The target is a plasmid stabilization system protein from Cytophagales.

Target sequence: MQYHFEVKEEAADEISDAFTWYEGQKEGLGVEFVNLLEGYFNRITENPLLYPIGSGEERVAVLKRFPYKVVYGIEKETIVVYAVFHTSRNPEDLER

Starting minibinder sequence: MNLTPEDREEVRELEEMFDEAVEAESIEEFERFLEAVRGALDKGIMMLLYRAMAKLRLQELRAAQ

Computed backbone of the complex, before any changes:
Amino acid sequence: MQYHFEVKEEAADEISDAFTWYEGQKEGLGVEFVNLLEGYFNRITENPLLYPIGSGEERVAVLKRFPYKVVYGIEKETIVVYAVFHTSRNPEDLER
Amino acid sequence: MNLTPEDREEVRELEEMFDEAVEAESIEEFERFLEAVRGALDKGIMMLLYRAMAKLRLQELRAAQ
Repeated sequence: MQYHFEVKEEAADEISDAFTWYEGQKEGLGVEFVNLLEGYFNRITENPLLYPIGSGEERVAVLKRFPYKVVYGIEKETIVVYAVFHTSRNPEDLER
Repeated sequence: MNLTPEDREEVRELEEMFDEAVEAESIEEFERFLEAVRGALDKGIMMLLYRAMAKLRLQELRAAQ
């Protein structure tokens, strides 16, 4: 692979917290969440510039089906996942 | 998800450690696994999944104490 891939421990904690929450909603849903997340990590690894810049040099991939986003950047030749956290709901969704 | 043969061996050893913790239902073994997996978070999504499962199981075991 052309880029190394790193997940910060804080982001790994956020993934674990989401997993635990989804497993509490329905057995197996946490596994579905992590499997979908893997797809995003693979796409980012294949094309690090695929998703738009959110702030500064950090890029943001918004997950389908789950209200989470992946915040990542490129440091030298390493893709670094800084956070995986609950998206801000769209203003219209929150008001409705 | 394995990147290199060396990474695959490390992942296999961690998977064995996880499986042993599950079989033993041991708080100490899950704690040991969680410490060991900290150095392998970049070895693929399976390490993140095992970590998440271990944390959940540890929470359950502690609540049963």

All structures and mutation effects here are inferred from computational predictions, not measured.

What does L3→E + R38→Q + A52→L do to the starting binder? In this design, the initial reference, L3 has no steady target contact, R38 forms a salt bridge with target E9, and A52 rests against target S16 and F19. The variant ranks far lower, and its position on the target cannot be predicted reliably. Glutamine gives up a charge pair, and leucine may be too large for alanine's space.

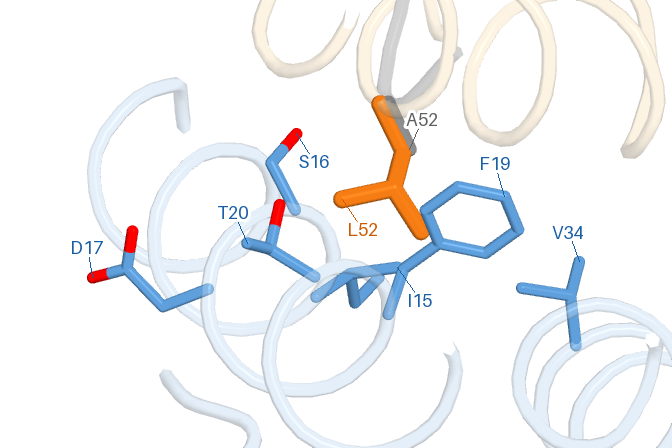
A52→L overlaid on the reference pose near target S16 and F19, with the old side chain gray, the new one orange and target residues blue. Only one of the repeated predictions is pictured each time, with dashes for its possible hydrogen bonds; the description keeps to bonds found in a majority of the models.

How does the binder respond to L41→Y + L48→W? Loop residue L41 grazes target V7, E9 and A12, while L48, in helix 3, packs against target V7 and A12. The pair is predicted to destabilize the complex severely. No dependable binding mode emerges, perhaps because these large rings cannot fit where the leucines sit.

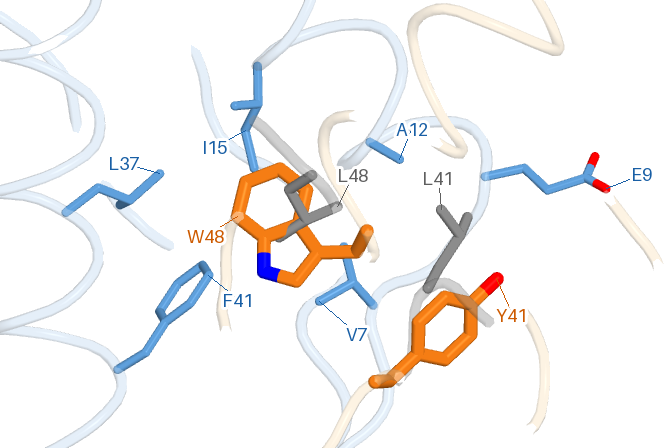
L41→Y and L48→W beside target V7, E9, A12 and F41.

What comes of R38→N + L41→A? Binder R38 reaches from helix 2 to pair with target E9, which L41 also brushes. This variant ranks lower than the reference. N38 only skims E9, A41 has no steady contact, and binder R51 loses its own salt bridge to E9. The longer original side chains may help organize the contacts around this acidic residue.

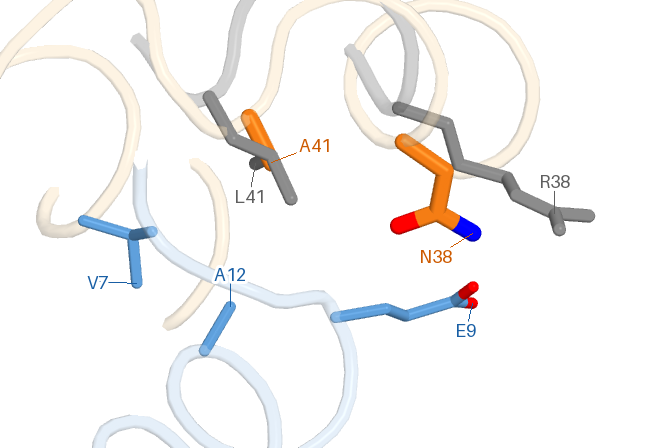
R38→N and L41→A with target V7, E9 and A12.

Does L41→F + R51→N + A52→V suit the target? L41 lies lightly against it, and A52 meets target S16 and F19. R51, in helix 3, forms salt bridges with target E9 and D13, packs against A12, and hydrogen bonds to S16 and the A12 backbone. The variant is expected to be a much weaker binder, with no clear docking position. Asparagine lacks arginine's reach and charge, a plausible cause, though the added bulk at 41 and 52 could also matter.

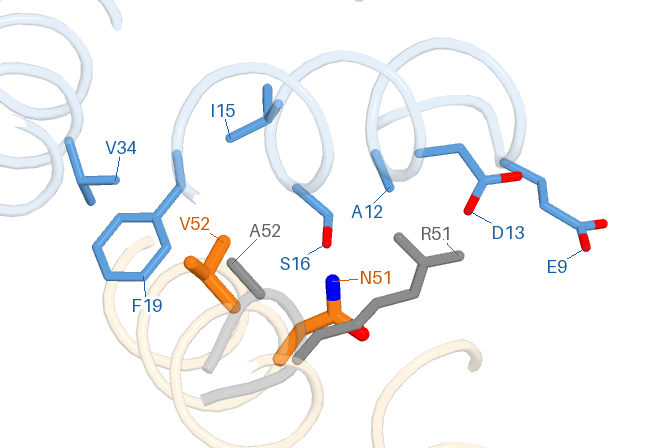
R51→N and A52→V facing target E9, D13, S16 and F19.

What happens when helix 3 takes M53→K + L56→R? M53 lies against target F19, and L56 against target T20 and E23. Together the mutations are predicted to diminish binding. K53 still meets F19, while R56 keeps T20 but not E23. In this variant, the new charges apparently do not make up for the hydrophobic side chains they replace.

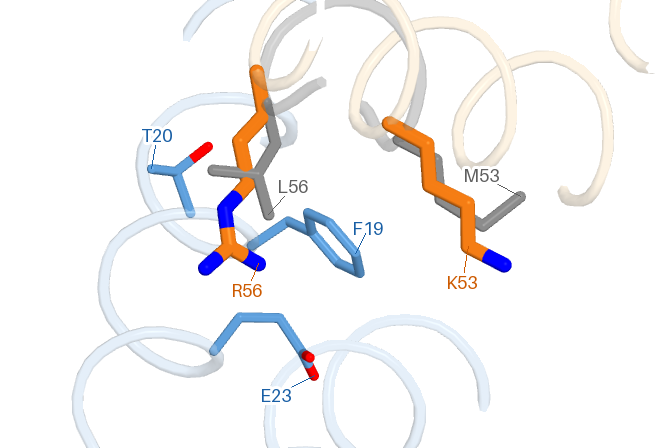
M53→K and L56→R alongside target F19, T20 and E23.

How does L48→F + K55→N fare? L48 contacts target V7 and A12, and K55, further along helix 3, forms a salt bridge with target D13. The combination is expected to hurt badly, and the bound arrangement becomes uncertain. Neutral asparagine cannot keep the salt bridge, and the rigid phenyl ring may fit poorly in leucine's place.

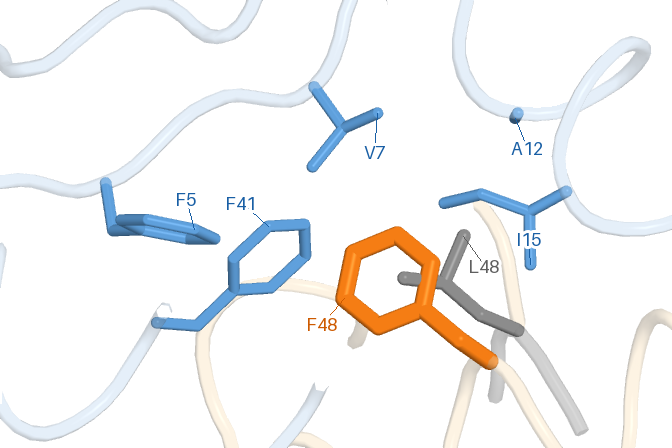
L48→F among target V7, A12, I15 and F41.

What if the positive charges are rearranged by R51→I + A52→K + K55→R? R51 pairs with target E9 and D13, A52 sits against target S16 and F19, and K55 also pairs with D13. The result ranks far below the reference and cannot be placed on the target with confidence. Net charge is unchanged, which suggests that the position and size of the charged groups matter.

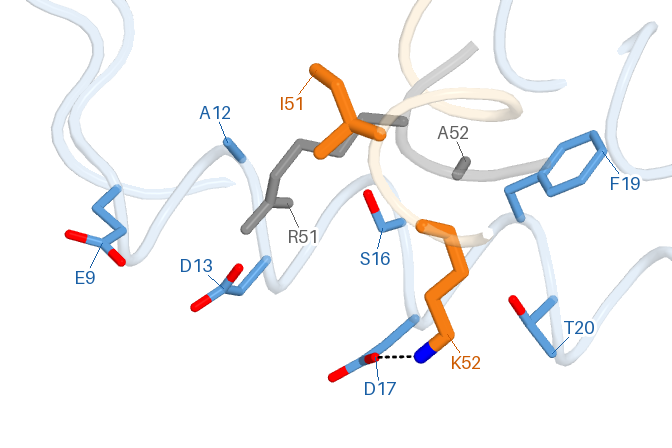
R51→I and A52→K near target E9, D13, S16 and F19.

Where does L48→I + K55→G leave the design? These mutations replace the leucine touching target V7 and A12 and the lysine paired with target D13. Binding is predicted to diminish sharply, with no well-defined complex. Glycine removes the charge and tends to loosen helices, while isoleucine branches closer to the backbone than leucine, so either could unsettle helix 3.

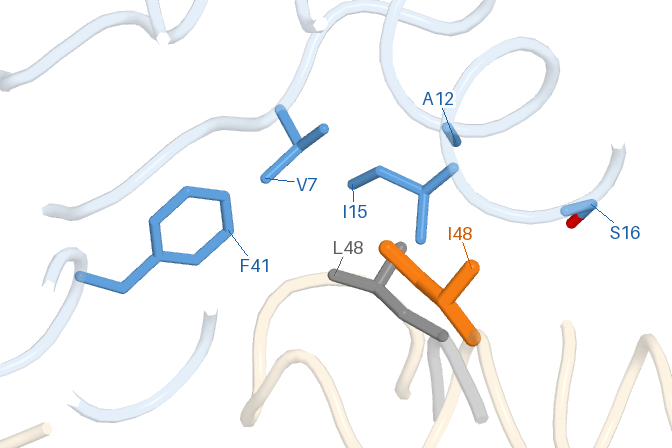
L48→I with target V7, A12, I15 and F41.

What is the effect of E29→K + M46→T + M53→K? Neither E29 in helix 2 nor M46 in helix 3 steadily touches the target, while M53 leans on target F19. The variant ranks higher and becomes the reference, carrying all three mutations forward. K29 and T46 remain without steady contacts, and K53 meets F19 as methionine did, so the contacts do not explain the gain. A more positive binder may suit this acidic site, but no single mutation can be credited.

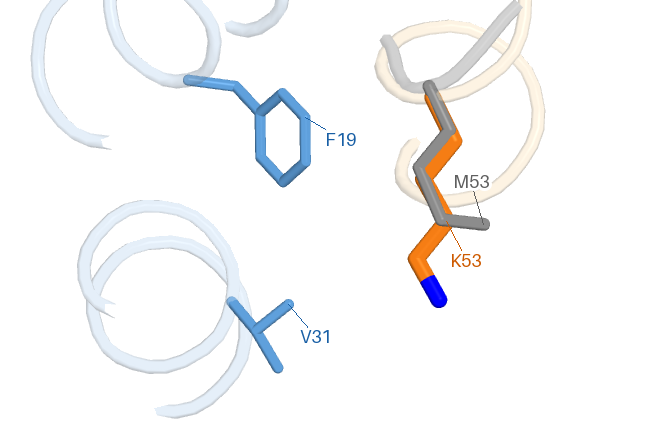
M53→K next to target F19 and V31.

How does M1→I + N2→Q + K55→Y compare with this new reference? At the binder's N-terminus, M1 touches target F5 and N2 hydrogen bonds to target Q2, while K55 pairs with target D13. A much weaker binder is expected. Both terminal residues lose their steady contacts, and Y55 only grazes target D13 and S16. The lost salt bridge and the released terminus could each contribute.

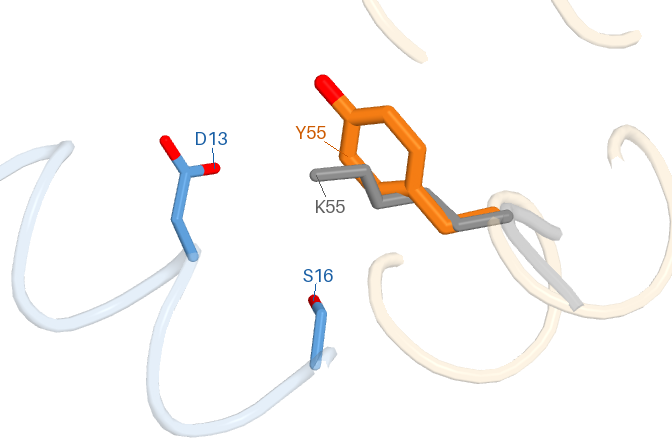
K55→Y beside target D13 and S16.

What does Y50→I + L56→R bring? Y50, in helix 3, has no lasting target contact, and L56 now lies against target F19, T20 and E23. The pair is predicted to stabilize the complex, and this variant takes over as the reference. I50 stays off the interface, and R56 packs against the same residues as leucine did. Its charge may complement target E23, though no salt bridge appears. Since L56→R ranked lower when paired with M53→K in the starting design, the gain may depend on I50 or on the other accumulated mutations.

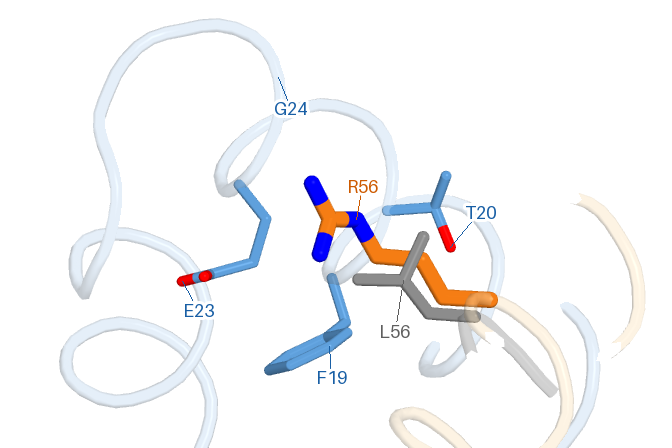
L56→R with target F19, T20, E23 and G24.

What follows from A52→L + K53→R + K55→E? A52 contacts target S16 and F19, K53 shares F19, and K55 pairs with target D13. These mutations are predicted to destabilize the complex greatly, leaving no reliable placement. Glutamate at 55 would probably repel D13, and leucine at 52 may again crowd the target helix.

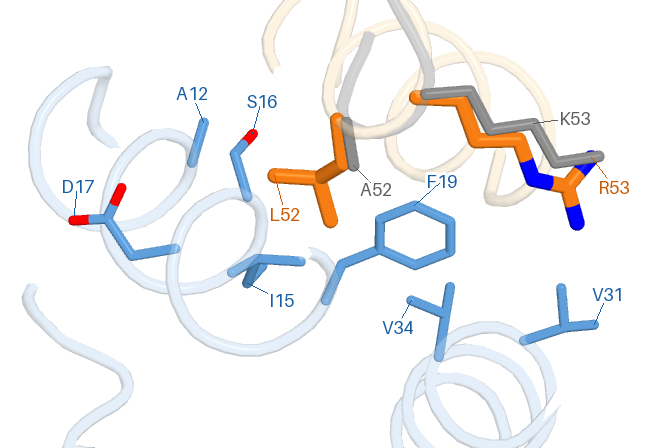
A52→L and K53→R overlaid on the reference pose near target S16, F19 and V34.

How does the hydrophobic face of helix 3 take I45→T + L48→I? I45 nestles against target V34, E38 and F41, and L48 in this reference touches target V7. The variant ranks far lower. T45 hydrogen bonds to E38 and still meets E38 and F41 but loses V34, while I48 shifts from V7 to target I15. The new hydrogen bond seems a poor trade for the original nonpolar fit.

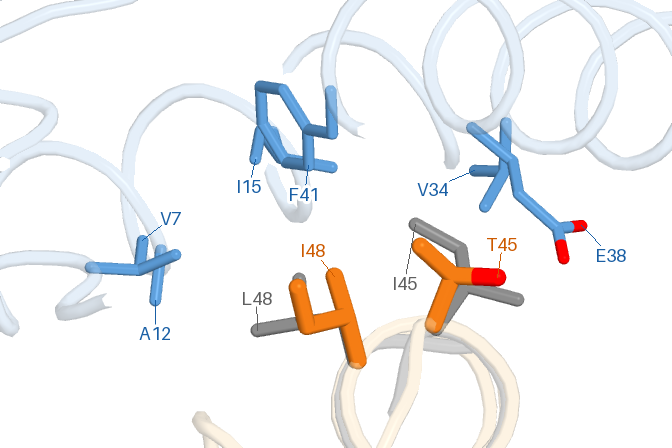
I45→T and L48→I among target V7, I15, V34, E38 and F41.

What does R51→E + A52→V + K53→S change? R51 engages target E9, D13, A12 and S16, and both A52 and K53 touch target F19. The set is expected to hurt severely, and no trustworthy bound structure results. A likely reason is that glutamate puts a negative charge between the target's acidic side chains, although altered packing around F19 may add to the cost.

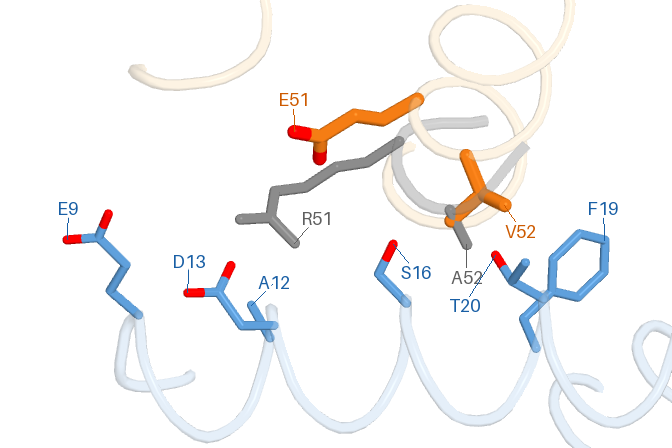
R51→E and A52→V opposite target E9, D13, S16 and F19.

Does M1→I + R51→H + Q59→N alter the prediction? M1 rests on target F5, R51 bridges target E9 and D13, and Q59, in helix 3, just reaches target T20. The variant is expected to be a far weaker binder. H51 retains the packing with target A12 and the hydrogen bond to S16, but neither salt bridge. I1 and N59 make no steady contact, and binder L41 loses its packing against E9. Binder L48 gains target F41 and K55 gains target S16, but this extra packing apparently cannot replace what is lost, probably the charge pairs above all.

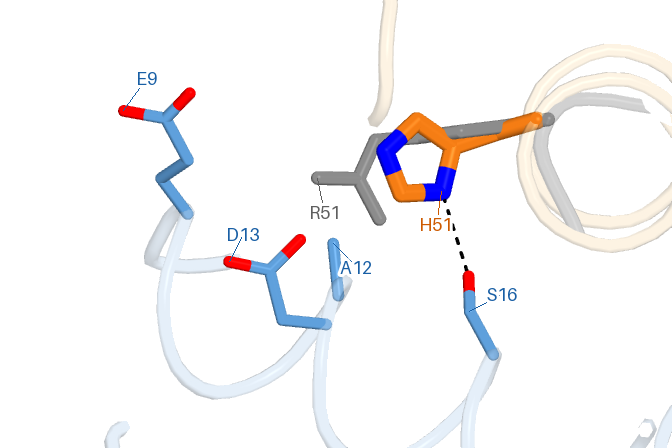
R51→H with target E9, A12, D13 and S16.

What about R38→H + K53→V + K55→R? R38 both packs and pairs with target E9, K53 contacts target F19, and K55 pairs with target D13. This combination ranks far beneath the reference, with its binding position unresolved. Histidine is shorter than arginine and mostly neutral, and valine is less suited to a helix than lysine. R55 keeps the charge, but its own effect cannot be separated out.

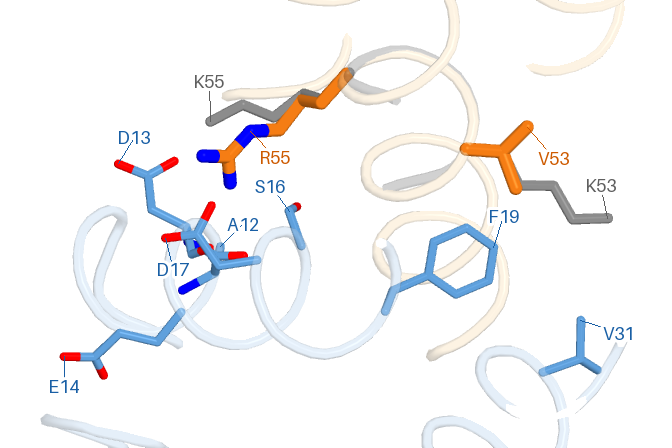
K53→V and K55→R overlaid on the reference pose near target D13, S16 and F19.

How do the chemically conservative mutations L48→I + R51→K + R56→K perform? L48 touches target V7, R51 links target E9, D13, A12 and S16, and R56 lies along target F19, T20 and E23. They are predicted to diminish binding greatly, and no convincing complex forms in the model. Lysine keeps the charge but lacks arginine's broad hydrogen-bonding group, which may matter at 51. Isoleucine at 48 is also suspect, as every variant containing it ranks far lower.

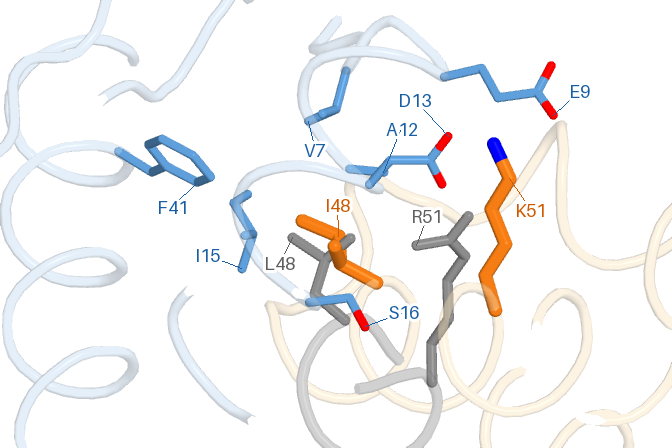
L48→I and R51→K near target V7, E9, D13 and I15.

What results from P5→E + L41→M + K53→M? P5, in helix 1, makes no steady target contact, L41 now packs against target E9 and A12, and K53 meets target F19. The mutations are expected to hurt a great deal. Both methionines keep their predecessors' contacts, yet binder R51 loses its salt bridge to E9. A subtle shift near 41 could be responsible, and the more negative charge may also suit this acidic surface poorly.

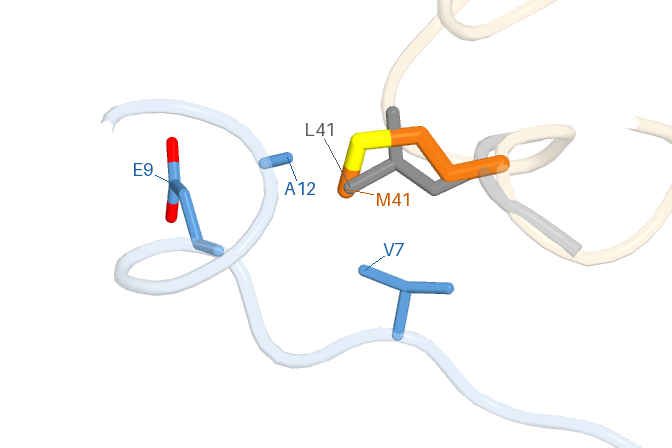
L41→M beside target V7, E9 and A12.

Which design ranks highest overall? It is the reference carrying E29→K + M46→T + Y50→I + M53→K + L56→R, which ranks far above the starting design and has a confidently predicted interface.

Final sequence: MNLTPEDREEVRELEEMFDEAVEAESIEKFERFLEAVRGALDKGITMLLIRAKAKRRLQELRAAQ

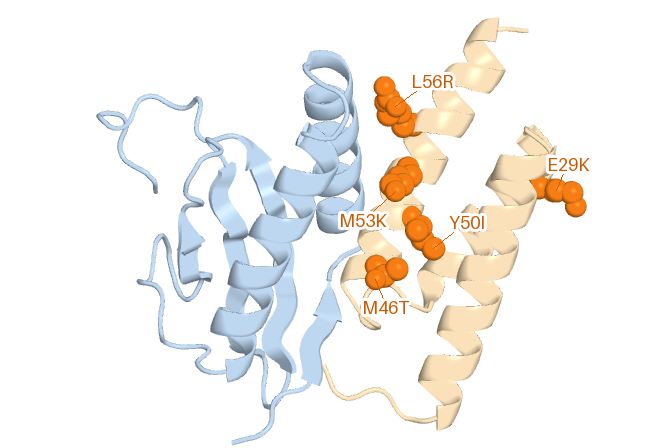
The whole final complex, with the target pale blue, the binder pale orange and side chains that differ from the start as orange spheres.

What does this target want from a binder? The predictions favor a helix that combines closely fitted nonpolar side chains with well-placed positive charges. Binder R51 pairs with target E9 and D13, supported by R38 at E9 and K55 at D13. Binder I45, L48 and L49 cover the patch formed by target V7, F19, V34 and F41, and a small A52 fits against target S16 and F19. Binder L41 and M1 add packing at target A12 and F5, respectively. The long side chains of K53 and R56 lie against target F19 in the best design, though their benefit appears to depend on the surrounding sequence.

Because the mutations come in groups, individual preferences remain inferences. The predictions argue against replacing arginine at 38 or 51, removing the positive charge at 55, enlarging A52, making 45 polar, or exchanging leucine at 41 or 48, even for a side chain of similar size.